# Minibinder design review: a Nocardia WXG100 protein

The target is a WXG100 family type VII secretion target from Nocardia.

Target sequence: MSDEVREFKVNLAQLEDLTARIRGFKEFASGYLAELDNKANALGSMWTGQAAAAYIEAHREWAVGAADVQDGLQAVQDATVRARESYSGAVTTNLRMLGR

Starting binder sequence: EEEEEEEEEEEEEEILREKLEVMAKRVSRLKKVSKVFEPLAKKTDSPGGAILKIIKKKLKKLFRLIKRFLRELFDEE

Predicted starting complex, target first:
């Protein structure tokens, strides 16, 4: 008998662990990006003139990218939760098929 | 009914994989944008330059942690 079934399906415990890891990382990364944004804003207020303008523009571009990353992390978290819910339903169905 | 649930699991797994790939591309773009700060740091010598070096160091750590996180998610097997 091959291990194809094991390689094909992820058990519920692994999916719960994955969901928790993704949620924790999303919270960490979002906070880290927000902290960096705060530091970048504070730095921008220390300058005047053309150097400040160039920095403010570069920071604005960075902030857009950071928001895109945060949005991507949210999408990954949402997809992970949906996968876990789908897997949980499959497990319940399998138990019924086994006569439980 | 079992076939539908297995197709749903495969579809949801593929959706998750797609979202991870999109996120990885967005992280790569953010990393490129972050390098724009380096020329500005060289122009700013006093406290502004020092703060920008701290920001750069924290960004490098963040990208390393994101890379590790993504590698662990795609670790087989």
């Amino acid at each position: 008998m091959s291990d194809e079934v094991r390689e094909f399906k992820v058990n519920l415990a692994q999916l719960e662990d994955l969901t928790a890891r993704i949620r924790g990382f999303k919270e960490f990364a979002s906070g880290y990006l927000a902290e960096l944004d705060n530091k970048a804003n504070a730095l921008g207020s220390m300058w005047t003139g053309q150097a400040a303008a160039a920095y403010i523009e570069a920071h604005r571009e960075w902030a857009v990218g950071a928001a895109d990353v945060q949005d991507g992390l949210q999408a990954v978290q949402d997809a992970t939760v949906r996968a876990r819910e789908s897997y949980s339903g499959a497990v319940t169905t399998n138990l019924r098929m086994l006569g439980r | 009914e079992e076939e539908e649930e297995e197709e749903e699991e495969e579809e949801e797994e593929e959706i998750l994989r797609e979202k991870l790939e999109v996120m990885a591309k967005r992280v790569s773009r953010l990393k490129k944008v972050s390098k724009v700060f380096e020329p500005l740091a060289k122009k700013t010598d006093s406290p502004g330059g020092a703060i920008l070096k701290i920001i750069k160091k924290k960004l490098k750590k963040l990208f390393r942690l994101i890379k590790r996180f993504l590698r662990e998610l795609f670790d087989e097997e």

Every structure and binding outcome here is computed, with no measurement behind it.

## Helix 1 and the target surface around Val69

The first design combines E2I, M23Q and S34Y; relative to the start, predicted binding deteriorates sharply. In the starting binder, Met23 lies against target Gly72, Leu73 and Val76, Ser34 hydrogen-bonds to target Trp62, and Glu2 only grazes the target. The variant cannot be placed reliably. A polar amide on a nonpolar patch and a bulky ring in place of serine are both plausible causes.

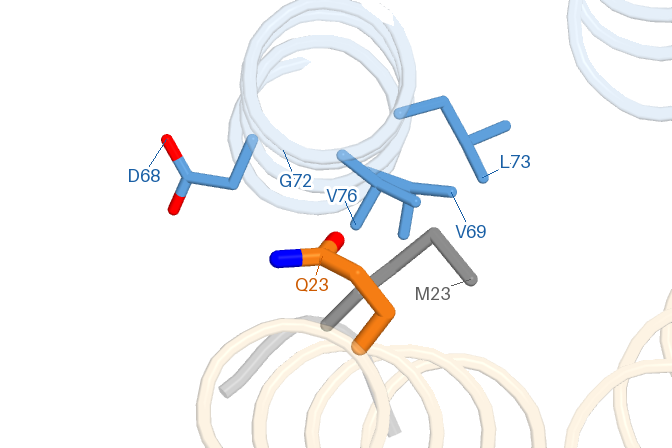
M23Q near target Val69, Gly72, Leu73 and Val76, with the old side chain gray, the new one orange and target residues blue. In every panel, a dashed line is a polar contact in that particular model; a bond that most other predictions lack is treated as absent in the text.

Next come S34K, F37H and E72V, predicted to bind far more loosely than the start. They replace the serine bonded to target Trp62, the phenyl ring among target Tyr55, Ala58, His59 and Trp62, and the glutamate paired with target Arg21. No dependable complex emerges, and the three effects cannot be separated.

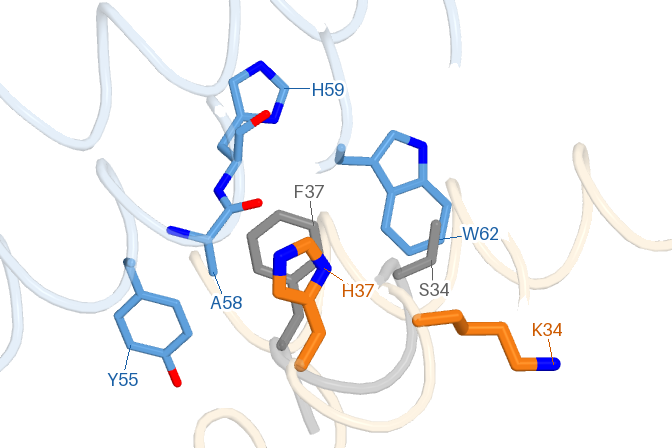
F37H and S34K beside target Tyr55, Ala58, His59 and Trp62.

In the E12Q, R26Y and E72Y variant, the binder's modelled hold is much weaker. Binder Glu12 and Glu72 originally form salt bridges with target Arg82 and Arg21, while binder Arg26 hydrogen-bonds to the backbone of target Asp68. Removing these charges together may cost the helices their alignment, although the new arrangement is too uncertain to confirm it.

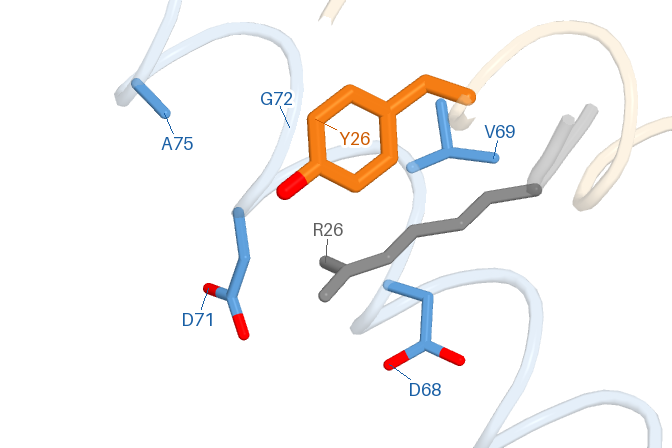
R26Y near target Asp68, Val69, Asp71 and Gly72.

With L30P in place, predicted binding falls steeply. Binder Leu30 nestles among target Trp62, Gly65, Ala66 and Val69, and the variant has no trustworthy placement. Proline offers less nonpolar reach and lacks the backbone NH that a helix uses, so it probably disturbs both the contact and helix 1 itself.

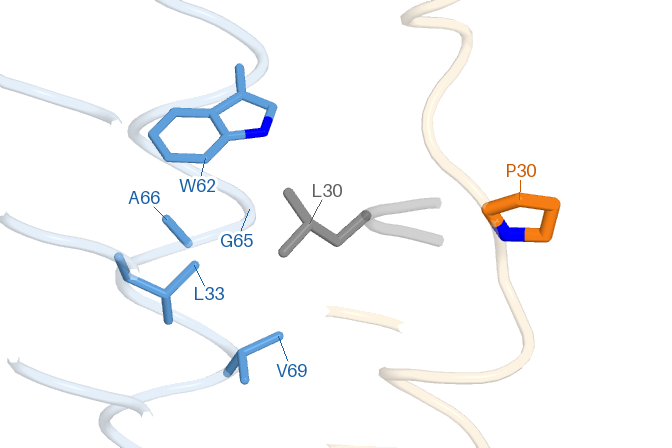
L30P laid onto the earlier design's pose, with target Trp62, Gly65, Ala66 and Val69.

## The flanks of the binder's connecting loop

Another design brings E1S, G48A and I51L; relative to the start, predicted binding improves. Binder Gly48 only brushes the target, whereas Ala48 rests against target Met46 and Trp47. Binder Leu51 keeps isoleucine's contact with target Leu43 but loses Met46, and position 1 has no steady contact either way. Alanine may help by adding a methyl group and steadying helix 2, but its effect is not isolated. All three substitutions are carried forward as the best design so far.

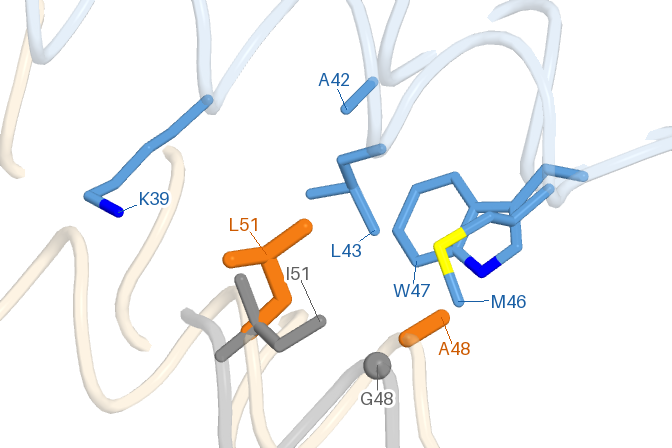
I51L and G48A beside target Leu43, Met46 and Trp47.

The next substitution is S34A, expected to bind far more loosely than the best design so far. Binder Ser34 hydrogen-bonds to target Trp62, while Ala34 makes no lasting contact. Since alanine suits a helix and adds no bulk, the missing hydroxyl is the likely cause. The same loss could contribute to the earlier results with tyrosine and lysine here.

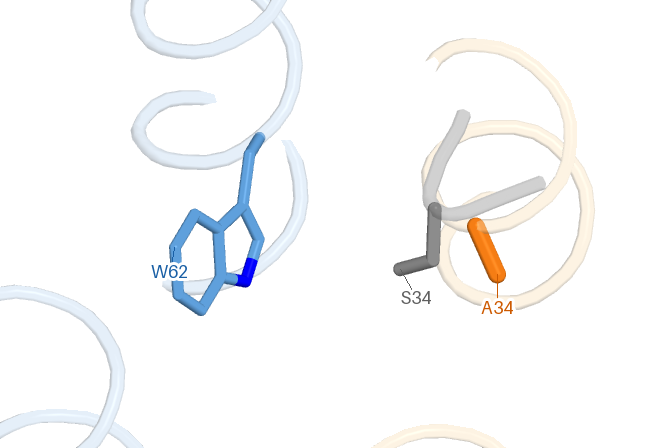
S34A beside target Trp62.

In the L52Q variant, the computed hold on the target is weaker. Binder Leu52 touches target Leu43 and Trp47, but Gln52 merely skims target Tyr32. The binder shifts, and its Lys58 loses a backbone hydrogen bond with that tyrosine. An amide seems a poor match for the nonpolar patch that leucine covers.

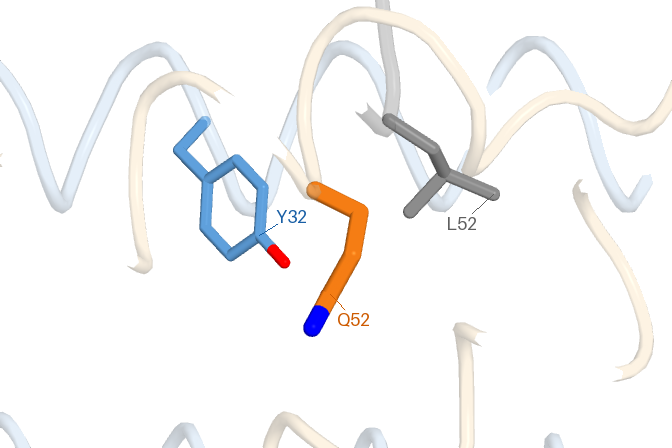
L52Q near target Tyr32, with the old binder laid onto the new pose.

## The faces of helix 1 and the target's Tyr32 patch

With R17E in place, predicted binding stays about level. Neither side chain at binder position 17 makes steady contact with the target, which probably explains why reversing the charge matters so little. The substitution is not kept.

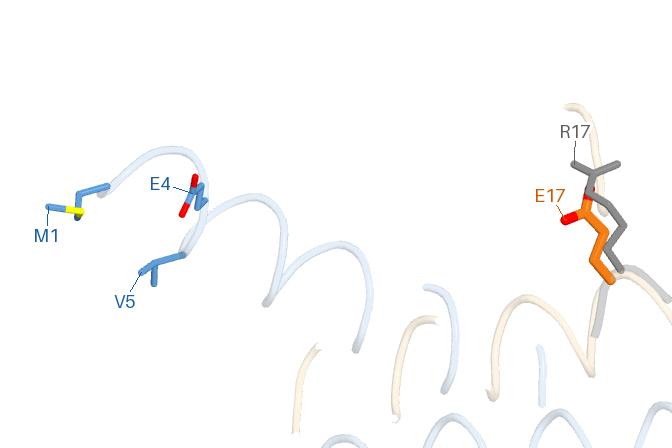
R17E with target Met1, Glu4 and Val5.

The following design carries E13V, L51F and L73V; relative to the best design so far, modelled binding deteriorates. Binder position 51 leaves target Leu43 for Tyr32, Glu35, Leu36 and Lys39 as the binder shifts. Binder Val13 meets target Phe8 and Val10, while binder Val73 gives up leucine's contacts with target Leu18 and Ile22. The larger ring may drive the rearrangement, but whatever the cause, the new contacts apparently do not repay those lost.

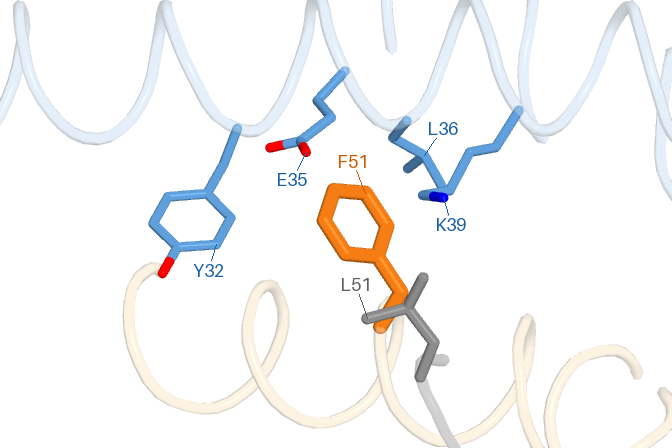
L51F with target Tyr32, Glu35, Leu36 and Lys39, the old binder laid onto the new pose.

Next are E12I, I55F and L62M, predicted to be about indistinguishable from the best design so far. Binder position 12 stays on target Ala83. Binder Phe55 leaves target Lys39 for Ala29, Tyr32 and Leu33, much of which binder Leu62 previously covered, and binder Met62 lies on target Phe25 instead. Contacts with target Leu36 and Leu43 are lost elsewhere. This looks like an even trade, and it is not carried forward.

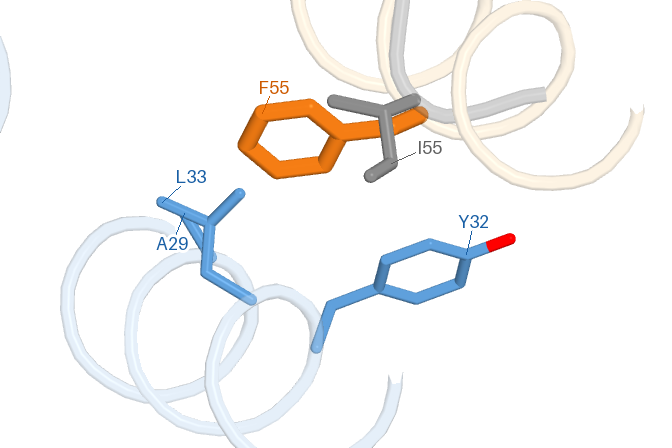
I55F with target Ala29, Tyr32 and Leu33, the old binder laid onto the new pose.

In the E9Q, L30V and F37Y variant, the predicted hold is much weaker. Binder Val30 still reaches target Gly65 and Val69 but no longer Trp62 or Ala66. Binder Tyr37 keeps target Tyr55 and Trp62 while losing Ala58, and binder Gln9 settles against target Tyr87. Valine is shorter than leucine and less comfortable in a helix, an explanation that also fits the proline result, though the other substitutions may contribute.

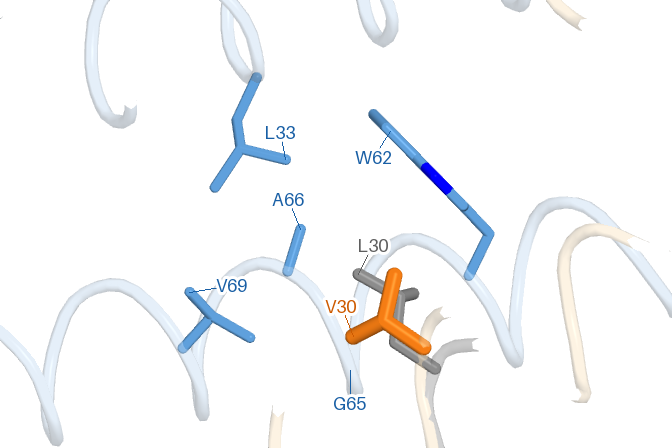
L30V among target Trp62, Gly65, Ala66 and Val69.

With L62F in place, computed binding rises. Binder Phe62 retains leucine's contacts with target Tyr32 and Leu33 and adds Ala29. Binder Leu51 also gains target Met46, and binder Ile54 gains target Lys39. The small alanine probably leaves room for a broad ring to cover more nonpolar surface. This becomes the best design so far.

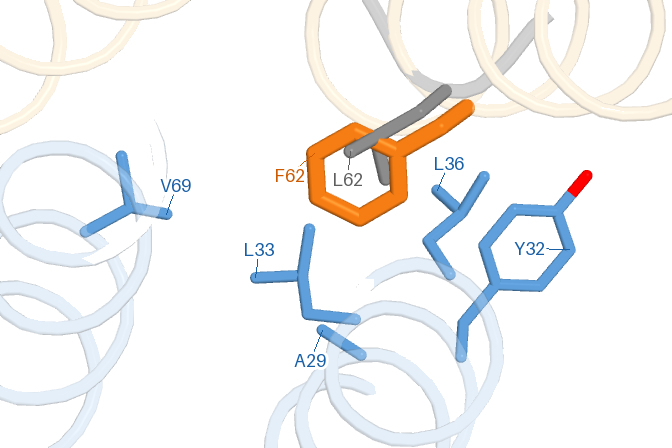
L62F beside target Ala29, Tyr32, Leu33 and Leu36.

## From the binder's termini to the target's Val76 patch

The next design tests E12I alone; relative to the best design so far, predicted binding is essentially unchanged. Binder Glu12 touches target Arg82 and Ala83, whereas Ile12 touches only Ala83. Contact with the arginine therefore seems dispensable, perhaps because exposed charges are already well served by water. Glu12 stays.

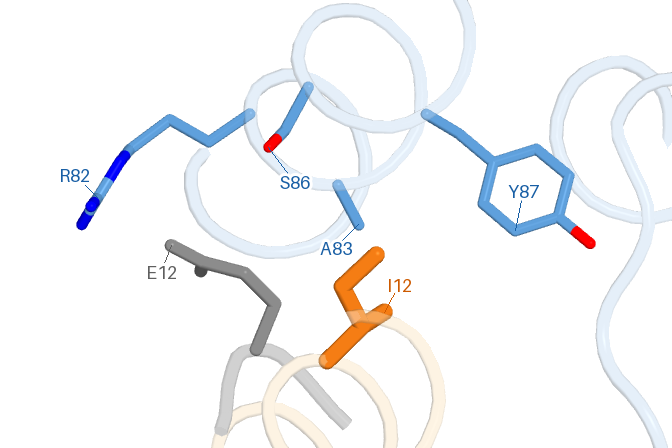
E12I near target Arg82, Ala83, Ser86 and Tyr87.

Then come V36T, A48G and F69R, modelled as binding far more loosely than the best design so far. Binder Thr36 loses valine's contact with target Ala58, and binder Gly48 only brushes target Met46, where alanine sat firmly. Binder Arg69 stays on target Phe25 but loses Ile22. Each substitution reduces nonpolar contact, so all three could share in the decline.

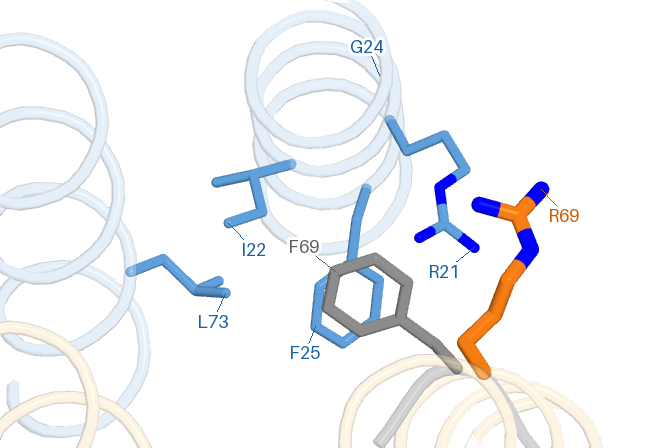
F69R near target Arg21, Ile22 and Phe25.

In the L16M variant, the expected hold on the target is about the same. Binder Leu16 touches target Ala79, and the longer Met16 also reaches target Leu15, Thr80 and Ala83. The added contacts bring no clear gain, possibly because ordering a flexible methionine has a cost. Leu16 stays.

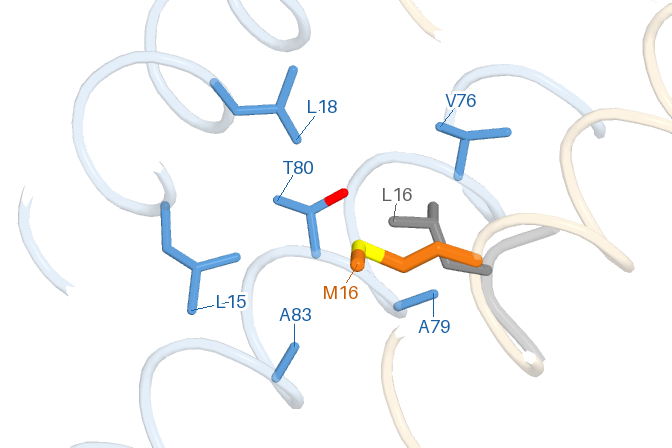
L16M among target Leu15, Ala79, Thr80 and Ala83.

With E9L, E13L and M23L in place, predicted binding rises. Binder Leu9 adds target Ser86 to the existing Tyr87 contact, while binder Leu13 leaves target Phe8 and just grazes Ala83. Binder Leu23 keeps target Val69, Gly72 and Leu73 and adds Val76, which methionine misses in the preceding best design. A closer nonpolar fit and less crowding of negative charge on helix 1 may both help. All three substitutions are carried forward.

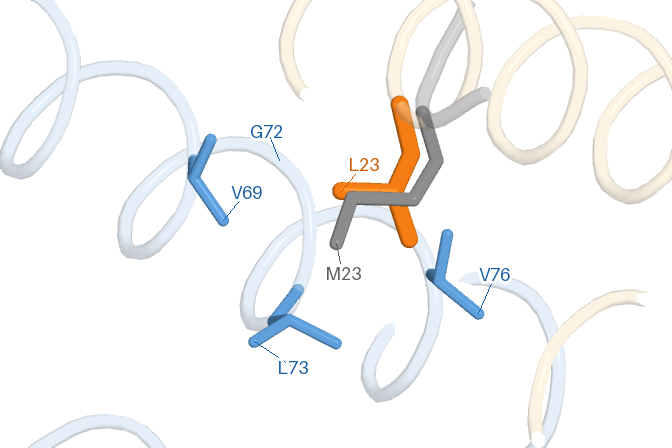
M23L against target Val69, Gly72, Leu73 and Val76.

Another design combines E4M, L65K and L73V; relative to the best design so far, computed binding remains much the same. Binder position 4 has no steady contact before or after. Binder Lys65 still lies on target Phe28, plausibly through its hydrocarbon stem, and binder Val73 keeps target Leu18 but loses Ile22. New contacts elsewhere, including binder Lys61 on target Tyr32, may compensate. Valine at 73 is thus tolerable in this combination, but none of the substitutions is kept.

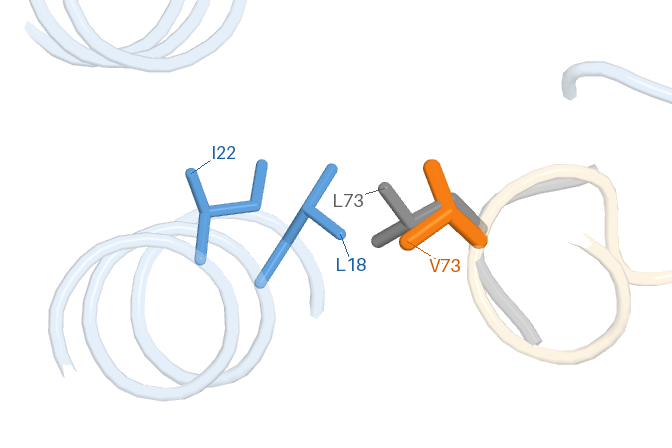
Binder L73V beside target Leu18 and Ile22.

Next are L23I, L59V and I66K, predicted to bind far more loosely than the best design so far. Beforehand, binder Leu23 covers the patch around target Gly72, binder Leu59 bridges target Leu36 and Trp62, and binder Ile66 meets target Phe25. The variant yields no credible bound structure. Branching close to the backbone at 23 and 59, or a charge against the phenyl ring, could each be responsible.

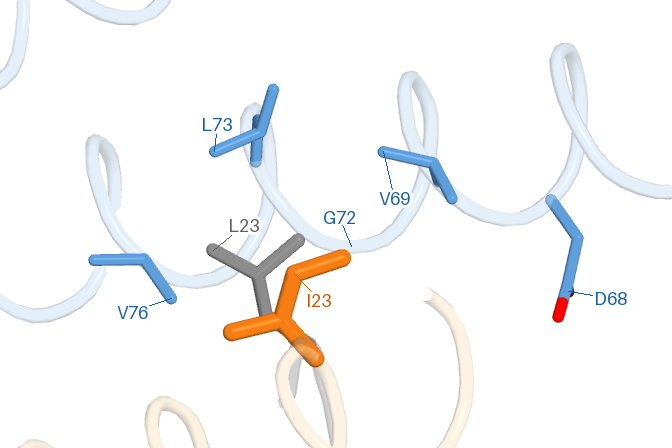
L23I near target Val69, Gly72, Leu73 and Val76.

## The whole interface

The best design overall carries E1S, E9L, E13L, M23L, G48A, I51L and L62F. It is predicted to bind far better than the start, with a confidently modelled interface.

Final binder sequence: SEEEEEEELEEELEILREKLEVLAKRVSRLKKVSKVFEPLAKKTDSPAGALLKIIKKKLKKFFRLIKRFLRELFDEE

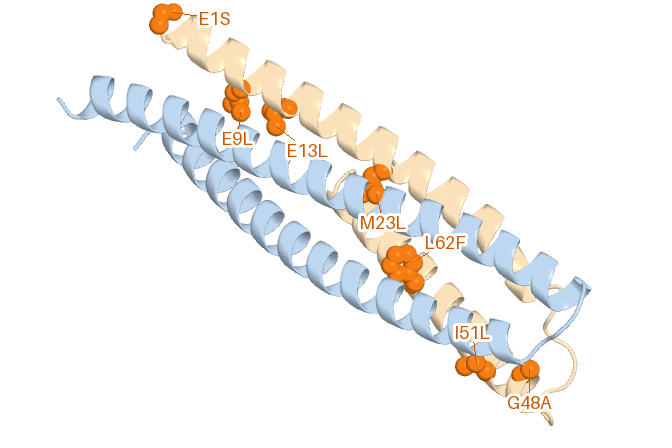
The final complex, with the target pale blue, the binder pale orange and side chains that differ from the start as orange spheres.

On binder helix 1, the predictions favor a nonpolar stripe with one small polar side chain set into it. Ser34, hydrogen-bonded to target Trp62, has the clearest support. Around it, they favor Leu30 over target Gly65 and Ala66, Phe37 by target Tyr55 and Trp62, and Leu23 over target Gly72. The evidence for positions 23 and 37, as for binder Leu9 and Leu13, comes only from combined substitutions.

On helix 2, they favor an aromatic Phe62 against target Ala29, Tyr32 and Leu33, and an aliphatic Leu52 at target Leu43, each supported by a single substitution. Less directly, they favor a small Ala48, leucines at 51 and 59, and nonpolar Ile66 and Phe69 against target Phe25.

Binder positions 12, 16 and 17 tolerate the single substitutions tried. The predictions argue against removing the Ser34 hydroxyl, putting proline or a shorter side chain at 30, placing polar or charged groups in the central nonpolar contacts, and removing several charged contacts at once.